# Reading an interface swap by swap: a minibinder for Trichuris acyl carrier protein

The target is acyl carrier protein from Trichuris: MPKAGRVFFGHKPPYTMKTVRDRVLLVLQLYDKINPDKLTLSSHFTNDLGLDSLDQVEVIMAMEEEFGFEIPPADGELLMTPGDIVKYVCRKEDVYE

The starting design is a 70-residue minibinder: PMSIEELEREKERLRAELQDLEAQMEAVIEAMIRSADPGELMRIYMGLNAQYQAILAEYKAVFRALRRAR

This is the structural model for those sequences.
Amino acid sequence: MPKAGRVFFGHKPPYTMKTVRDRVLLVLQLYDKINPDKLTLSSHFTNDLGLDSLDQVEVIMAMEEEFGFEIPPADGELLMTPGDIVKYVCRKEDVYE
Amino acid sequence: PMSIEELEREKERLRAELQDLEAQMEAVIEAMIRSADPGELMRIYMGLNAQYQAILAEYKAVFRALRRAR
């Protein structure tokens, strides 16, 4: 039986670059250690937002749960801004528009 | 099952342990840089890193449980 609420009988709804960006920013706005007033796509997690290494682990885990895929530690180490996460998710989900 | 408050306390405990291990690992790295023969120091570092990875796995499990509970 396909799951209720899916457009394609258990498939996830298609992503667009806008929906990926909006969801990434929403997850980060809800993270308690980020000041939303400082949050932009180019804000550096360490230098601009003041997150430490464990905070960044938490951010990456929140993204894995939001988008439903695993982010290997080696890849996560390279994601230093929300824009980096947006690009990563778009590449992972084959979103180009 | 642990309450949200218990999970938060456990996360903070594990965070403190991870930060302490990070400090110890940094100190060993500094000693290795100054050592003419860092072999024993490398062995100590590897043991600390193994502990770090084990506790990090617990930390991630607790964080995941917190997200499901909220």

The site is a largely helical stretch of the target. Its acidic residues, Asp52, Asp55, Glu58 and Glu65, lie among the nonpolar Leu54, Val57, Met61 and Ala62, with Ser53 and a loop residue, Lys33, nearby. The binder faces it with two helices.

Every structure here, and the effect of every swap, is inferred by computation rather than measured. Each candidate is made from the current lead, initially the starting design, and compared with it. Swaps are always in the binder, and they carry forward only when the candidate becomes the lead.

## 1. Glu22 to Arg, Lys60 to Asn

Consider Glu22 to Arg with Lys60 to Asn, which is predicted to worsen binding greatly. In the lead, Glu22 on helix 1 hydrogen-bonds to target Ser53, and Lys60 on helix 2 lies against target Val57 and Met61. The candidate has no reliable bound structure to inspect. Short, polar asparagine may be a poor substitute for lysine's hydrocarbon stem, but either swap could be responsible.

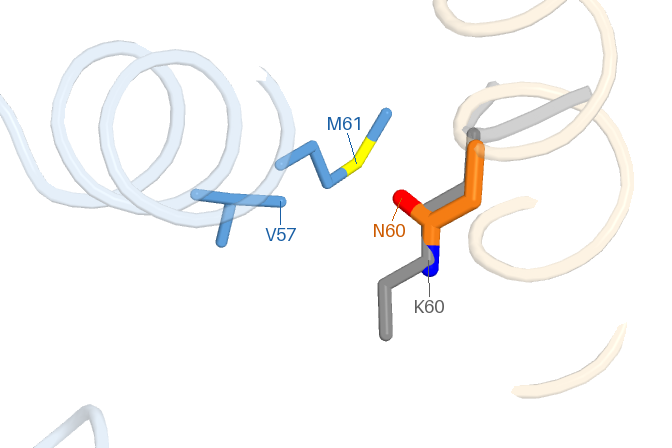
Lys60 to Asn beside target Val57 and Met61, with the old side chain gray, the new one orange and the target's residues blue. Throughout, dashed lines are the polar contacts of just the one model drawn; the description keeps to bonds found in a majority of the models.

## 2. Met42 to Phe, Phe63 to Arg

The predicted outcome of Met42 to Phe with Phe63 to Arg is a large loss of binding. Both sit on helix 2, where Met42 has no lasting contact with the target and Phe63 rests on target Glu58 and Met61. The candidate cannot be placed with confidence. Replacing a nonpolar ring with a charge at the interface seems the likelier cause.

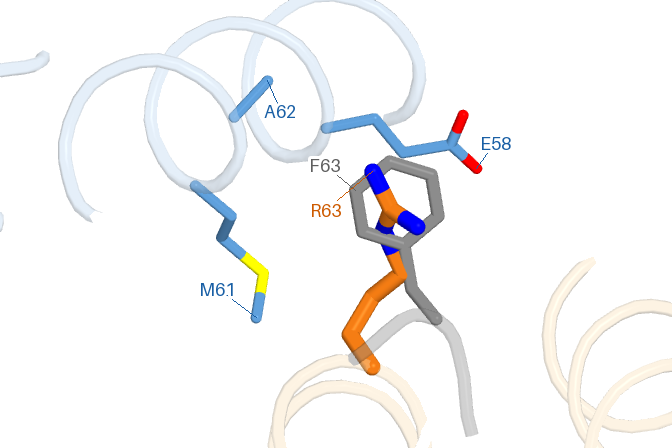
Phe63 to Arg, with target Glu58, Met61 and Ala62.

## 3. Arg15 to Gln, Arg64 to Phe

According to the prediction, Arg15 to Gln with Arg64 to Phe makes the binder far worse at holding the target. Arg15, on helix 1, forms salt bridges with target Asp52, Asp55 and Glu58 and leans on target Leu54. Arg64, on helix 2, touches target Met61. The new arrangement is uncertain, but neutral glutamine cannot form salt bridges, which could account for the loss.

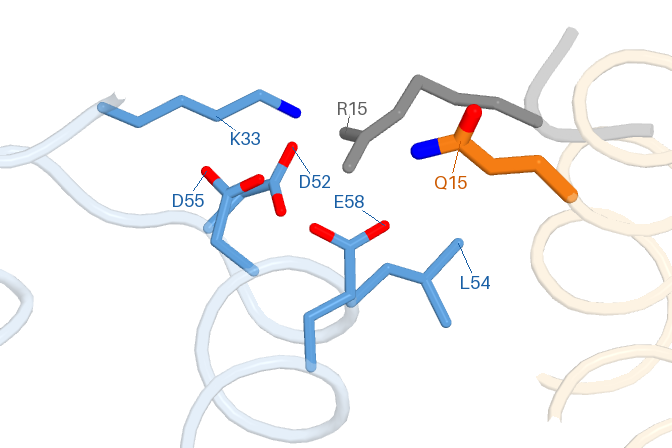
Arg15 to Gln, with target Lys33, Asp52, Leu54, Asp55 and Glu58.

## 4. Glu22 to Tyr, Phe63 to Tyr

Changing Glu22 to Tyr and Phe63 to Tyr is roughly neutral for predicted binding, so the lead stays. Tyr22 gives up the hydrogen bond to target Ser53, while Tyr63 keeps a ring against target Glu58 and Met61. Unless the effects cancel, that bond is dispensable and position 63 has room for a hydroxyl.

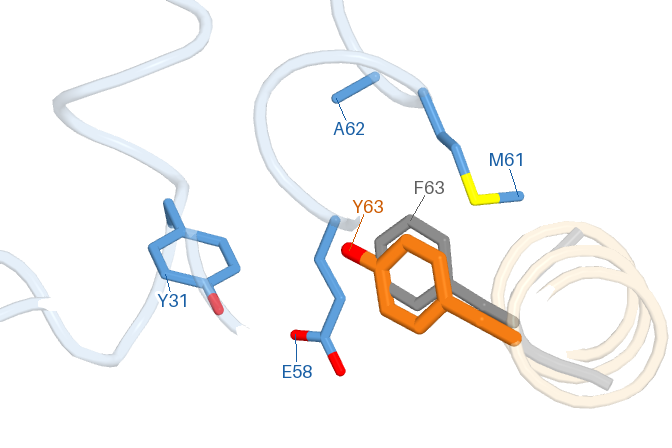
Phe63 to Tyr, with target Tyr31, Glu58, Met61 and Ala62.

## 5. Tyr59 to Phe, Phe63 to Tyr

As for Tyr59 to Phe with Phe63 to Tyr, the binder ends up with weaker predicted binding. Phe59, on helix 2, still touches target Glu58 but lacks the hydroxyl that hydrogen-bonds to it. Tyr63 adds a hydrogen bond to the backbone of target Ala62, while binder Arg67 loses contact with that residue. Since candidate 4 tolerates Tyr63, the missing hydroxyl is the main suspect.

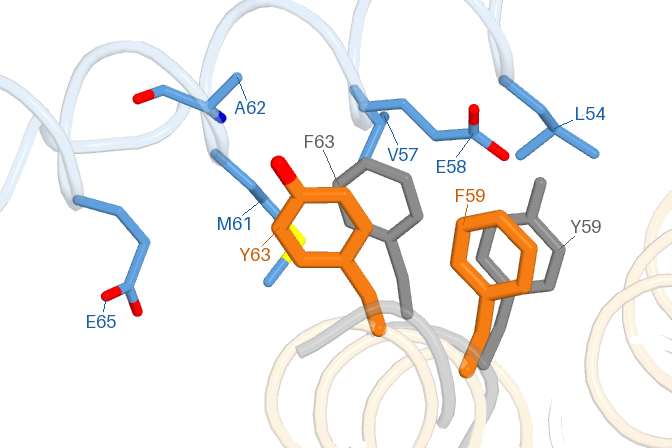
Phe63 to Tyr and Tyr59 to Phe, with target residues including Glu58, Met61 and Ala62.

## 6. Arg15 to Val, Phe63 to Asp

Consider Arg15 to Val with Phe63 to Asp, which is expected to weaken binding sharply. No dependable complex emerges, so the explanation rests on chemistry. Valine cannot replace arginine's salt bridges, and aspartate would bring a negative charge to where the ring meets target Glu58 and Met61.

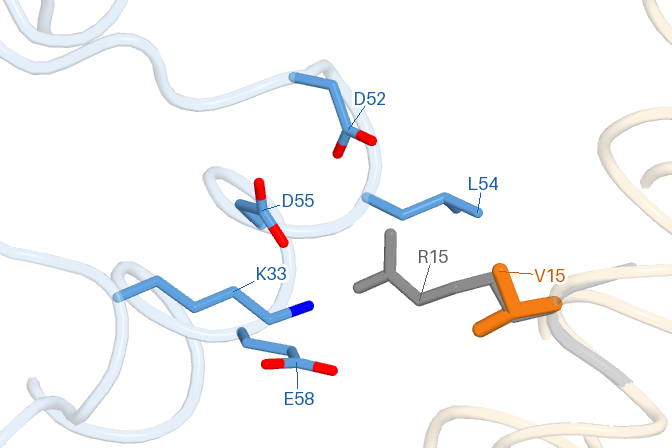
Arg15 to Val, laid onto the earlier design's pose, with target Asp52, Leu54, Asp55 and Glu58.

## 7. Arg15 to Met, Tyr59 to Trp

The computed outcome of Arg15 to Met with Tyr59 to Trp is a steep drop in binding. How this candidate sits is unclear. Methionine offers much of arginine's length but no charge for the target's acids, and tryptophan lacks the hydroxyl that Tyr59 presents to target Glu58. Both losses may contribute.

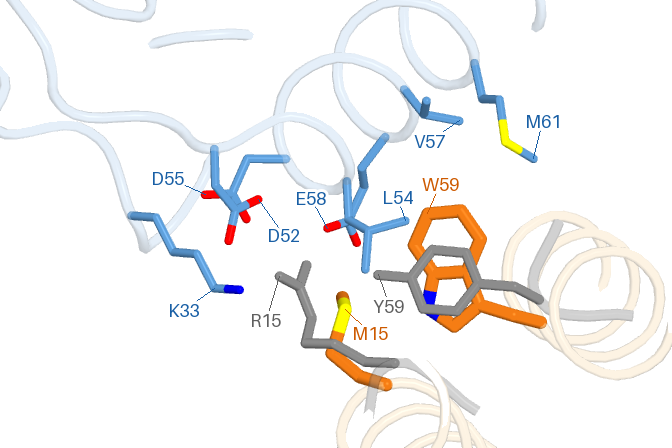
Arg15 to Met and Tyr59 to Trp, with target residues including Asp52, Leu54, Asp55 and Glu58.

## 8. Glu22 to Ile, Lys60 to His

The prediction is that Glu22 to Ile with Lys60 to His leaves the binder much less able to hold the target. The new contacts cannot be read reliably. Isoleucine's side chain cannot hydrogen-bond to target Ser53, but candidate 4 loses that bond without apparent cost. Suspicion therefore falls on His60, whose ring may fit target Val57 and Met61 less well than flexible lysine.

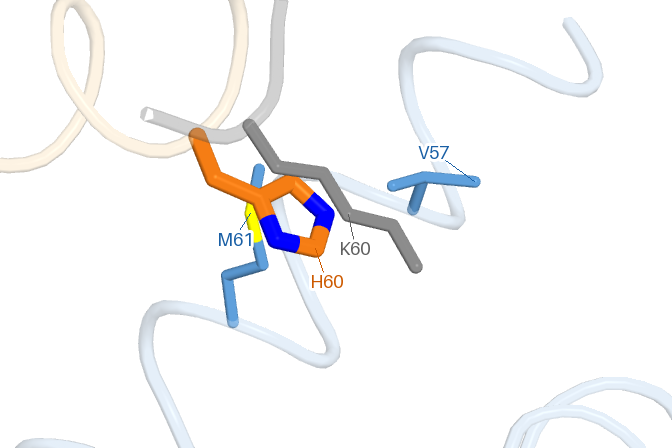
Lys60 to His, with target Val57 and Met61.

## 9. Arg15 to Lys, Tyr59 to Trp

Changing Arg15 to Lys and Tyr59 to Trp badly hurts predicted binding. Lys15 keeps the salt bridge to target Asp55 but loses those to Asp52 and Glu58. Trp59 spreads over target Leu54, Val57 and Glu58 without tyrosine's hydrogen bond, and binder Lys60 loses contact with target Val57. Charge alone may be insufficient at position 15, since arginine's broad guanidinium group can span neighboring acids, though Trp59 may share the blame.

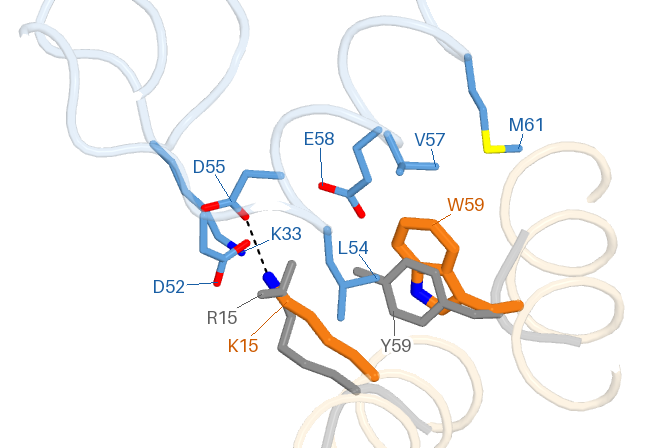
Arg15 to Lys and Tyr59 to Trp, with target residues including Asp52, Asp55, Val57 and Glu58.

## 10. Lys11 to His, Tyr59 to Trp

As for Lys11 to His with Tyr59 to Trp, the binder is expected to end up binding worse. On helix 1, His11 replaces a salt bridge to target Glu58 with a hydrogen bond, and a like charge no longer sits there beside target Lys33. Trp59 again trades its hydrogen bond for wider packing, a reminder that more contact need not mean a better fit.

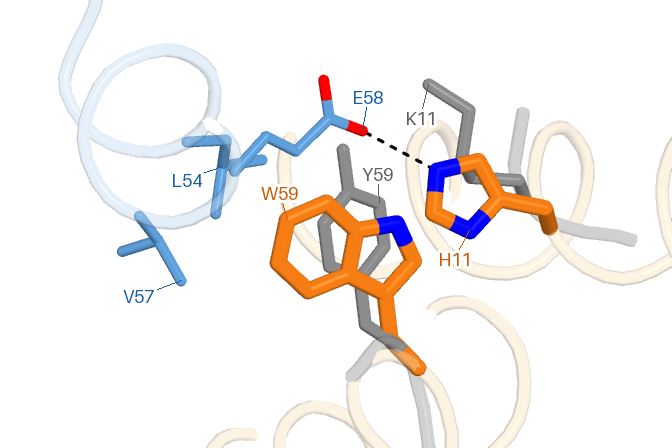
Tyr59 to Trp and Lys11 to His, with target Leu54, Val57 and Glu58.

## 11. Lys60 to Phe, Arg64 to Ile

Consider Lys60 to Phe with Arg64 to Ile, which greatly weakens modelled binding. Both original side chains touch target Met61, and Lys60 also reaches target Val57. Although the replacements are nonpolar like that patch, the candidate finds no convincing position. Flexibility, or positive charge near an acidic surface, may matter more here than added hydrophobicity.

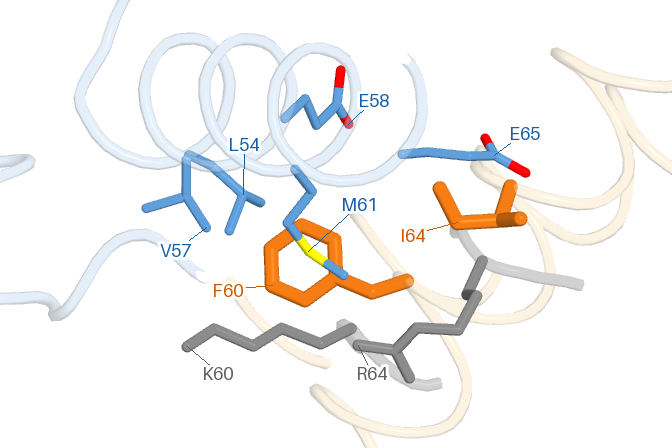
Lys60 to Phe and Arg64 to Ile, with target residues including Val57, Met61 and Glu65.

## 12. Glu22 to Asp, Phe63 to Leu

The outcome of Glu22 to Asp with Phe63 to Leu is a loss of predicted binding. The shorter Asp22 no longer bonds to target Ser53, while Leu63 still meets target Glu58 and Met61. Candidate 4 loses the same bond and holds level, so leucine may cover this surface less well than a flat aromatic ring.

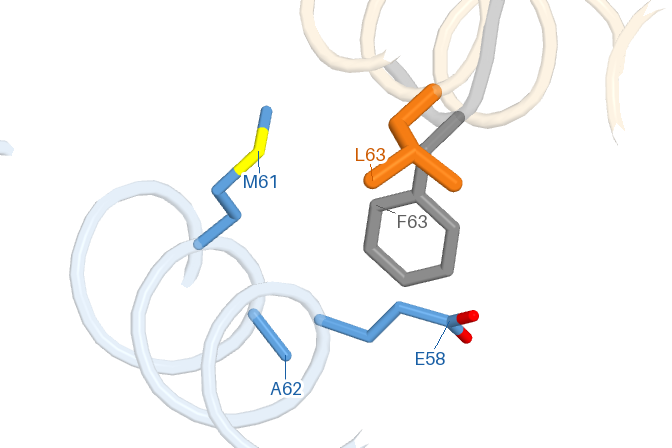
Phe63 to Leu, with target Glu58, Met61 and Ala62.

## 13. Lys11 to His, Glu58 to Gln

According to the prediction, Lys11 to His with the binder's own Glu58 to Gln makes it better at holding the target. This candidate becomes the current lead, and both swaps carry forward.

His11 again hydrogen-bonds to target Glu58 in place of a salt bridge, and may relieve repulsion from target Lys33. Binder position 58, on helix 2, has no persistent target contact before or after, though shedding a negative charge could suit an acidic site. Neither swap is isolated, but the result points to Trp59 as the liability in candidate 10.

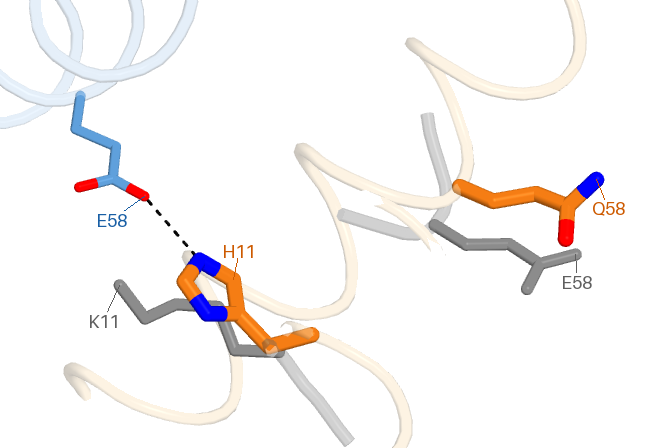
Binder swaps Lys11 to His and Glu58 to Gln, with target Glu58.

## 14. Leu56 to Ile, Arg67 to Phe

Changing Leu56 to Ile and Arg67 to Phe is about neutral for computed binding, and neither helix 2 swap is kept. Position 56 only grazes target Leu54 either way. Phe67 still lies against target Ala62 and Glu65 but loses the salt bridge to the latter. Binder Arg64 now touches that glutamate and pairs with its charge, which may compensate.

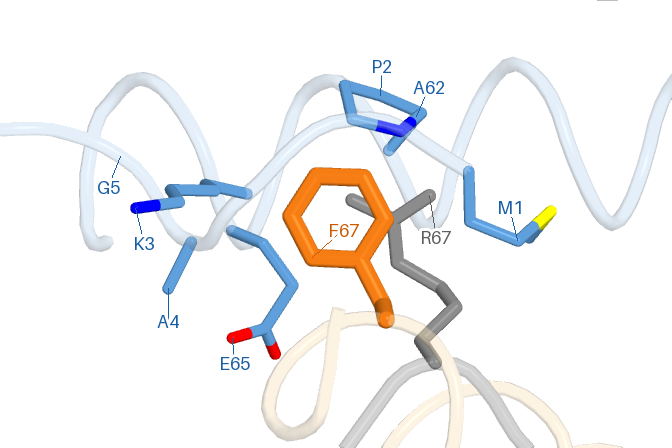
Arg67 to Phe, with target Ala62, Glu65 and Met1 through Gly5.

## 15. Leu18 to Trp, Leu56 to Ile

As for Leu18 to Trp with Leu56 to Ile, predicted binding ends up far weaker. Leu18, on helix 1, rests on target Leu54. Trp18 extends onto target Asp52 and Ser53 as well, and binder Glu22 loses its bond to that serine. Ile56 still just brushes target Leu54 and appears tolerated in candidate 14, so crowding by tryptophan is the likelier explanation.

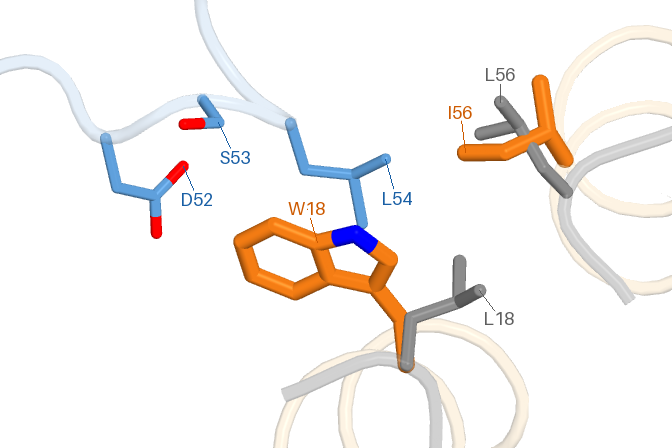
Leu18 to Trp and Leu56 to Ile, with target Asp52, Ser53 and Leu54.

## 16. Tyr52 to Ser, Leu56 to Ile

Consider Tyr52 to Ser with Leu56 to Ile, which is predicted to worsen binding. Both helix 2 positions lose their faint contact with target Leu54, and binder Glu22 lets go of target Ser53. These modest changes explain little, though the large Tyr52 may support the interface indirectly.

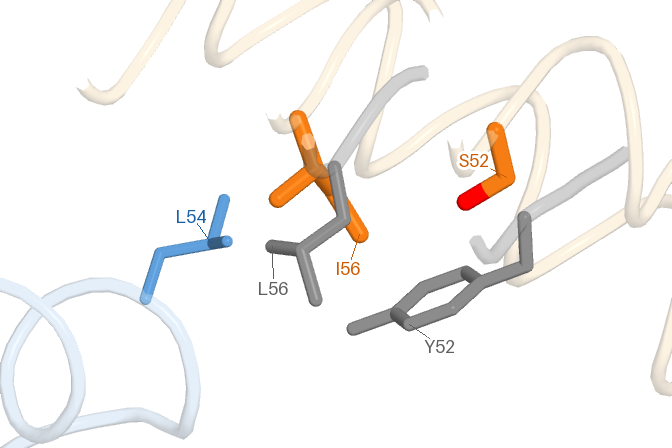
Leu56 to Ile and Tyr52 to Ser, with target Leu54.

## 17. Arg15 to Leu, Phe63 to Lys

The expected outcome of Arg15 to Leu with Phe63 to Lys is a severe loss of binding. The candidate has no trustworthy placement. It removes both the charge that pairs with target Asp52, Asp55 and Glu58 and the ring that covers target Met61, and either loss might be enough.

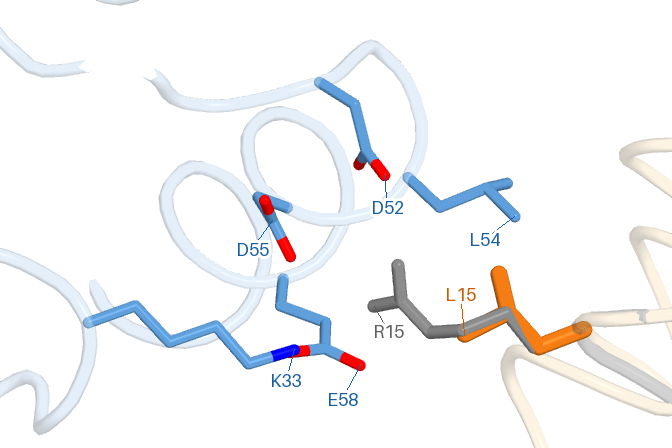
Arg15 to Leu, laid onto the earlier design's pose, with target Asp52, Leu54, Asp55 and Glu58.

## 18. Arg15 to His, Arg64 to Lys

In the prediction, Arg15 to His with Arg64 to Lys makes the binder worse at holding the target. His15 stays against target Leu54 and hydrogen-bonds to target Asp52, but the salt bridges disappear. Lys64 only skims target Met61, where arginine sits firmly. The lost charge pairing probably matters, and the looser packing may add to it.

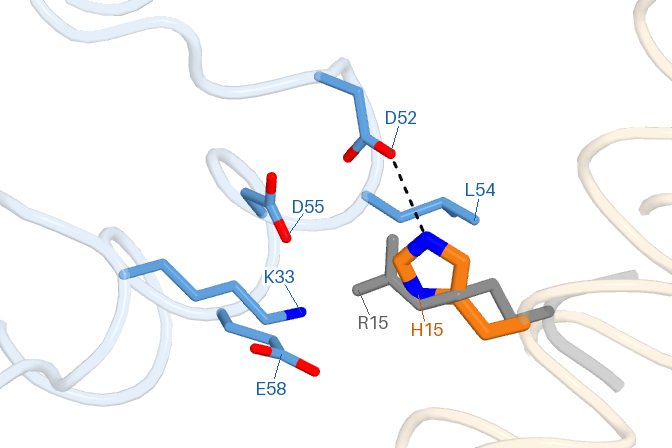
Arg15 to His, with target Lys33, Asp52, Leu54, Asp55 and Glu58.

## 19. Glu26 to Asn, Ile55 to Pro

Changing Glu26 to Asn and Ile55 to Pro helps predicted binding, and this candidate becomes the current lead. Neither position 26 on helix 1 nor position 55 on helix 2 steadily touches the target before or after, so the contacts do not explain the gain. Removing another negative charge might help, or proline might adjust the helix's shape. Proline usually destabilizes helices, so this is a result to generalize with caution.

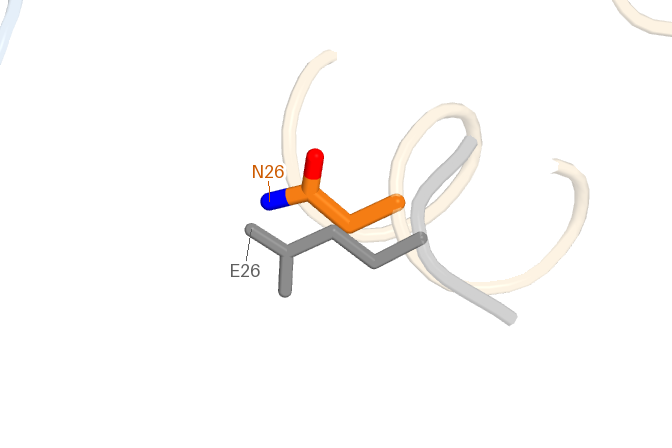
Glu26 to Asn, with no target residue close enough to be drawn.

## What this target wants from a binder

The best design overall is candidate 19, which carries Lys11 to His, Glu26 to Asn, Ile55 to Pro and Glu58 to Gln: PMSIEELEREHERLRAELQDLEAQMNAVIEAMIRSADPGELMRIYMGLNAQYQAPLAQYKAVFRALRRAR

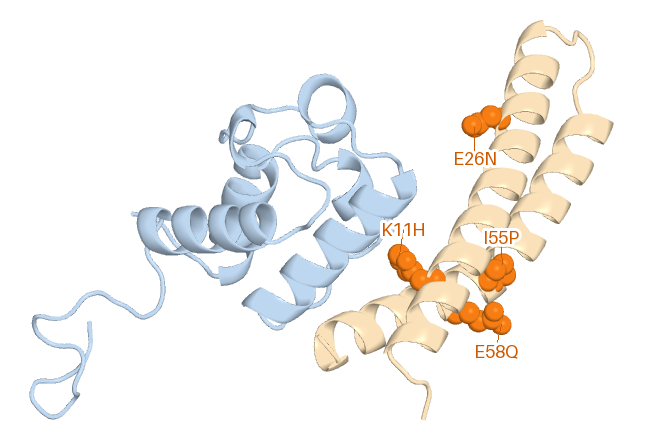
The whole final complex, with the target pale blue, the binder pale orange and the side chains that differ from the start as orange spheres.

This design is predicted to bind better than the start, with a confidently modelled interface. It also shows binder Gln19 hydrogen-bonding to target Asp52 and binder Tyr59 touching target Leu54. Because all swaps come in pairs, lessons about single positions remain inferences.

On helix 1, the predictions favor arginine at position 15, facing target Asp52, Asp55 and Glu58. Every candidate that replaces it fares worse, even with lysine. They also favor a moderately sized nonpolar residue, leucine, at position 18 against target Leu54.

On helix 2, they favor tyrosine at 59 for its hydrogen bond to target Glu58, and phenylalanine or possibly tyrosine at 63 over target Met61. Long, positive side chains are preferred at 60 and 64, beside the same methionine.

Binder positions 22 and 67 appear more forgiving. Histidine at 11 accompanies one predicted gain, and both gains remove a binder glutamate outside the contact surface. The predictions argue against extra bulk at 18 or 59, a charge at 63, shrinking Tyr52, and making 60 and 64 both hydrophobic.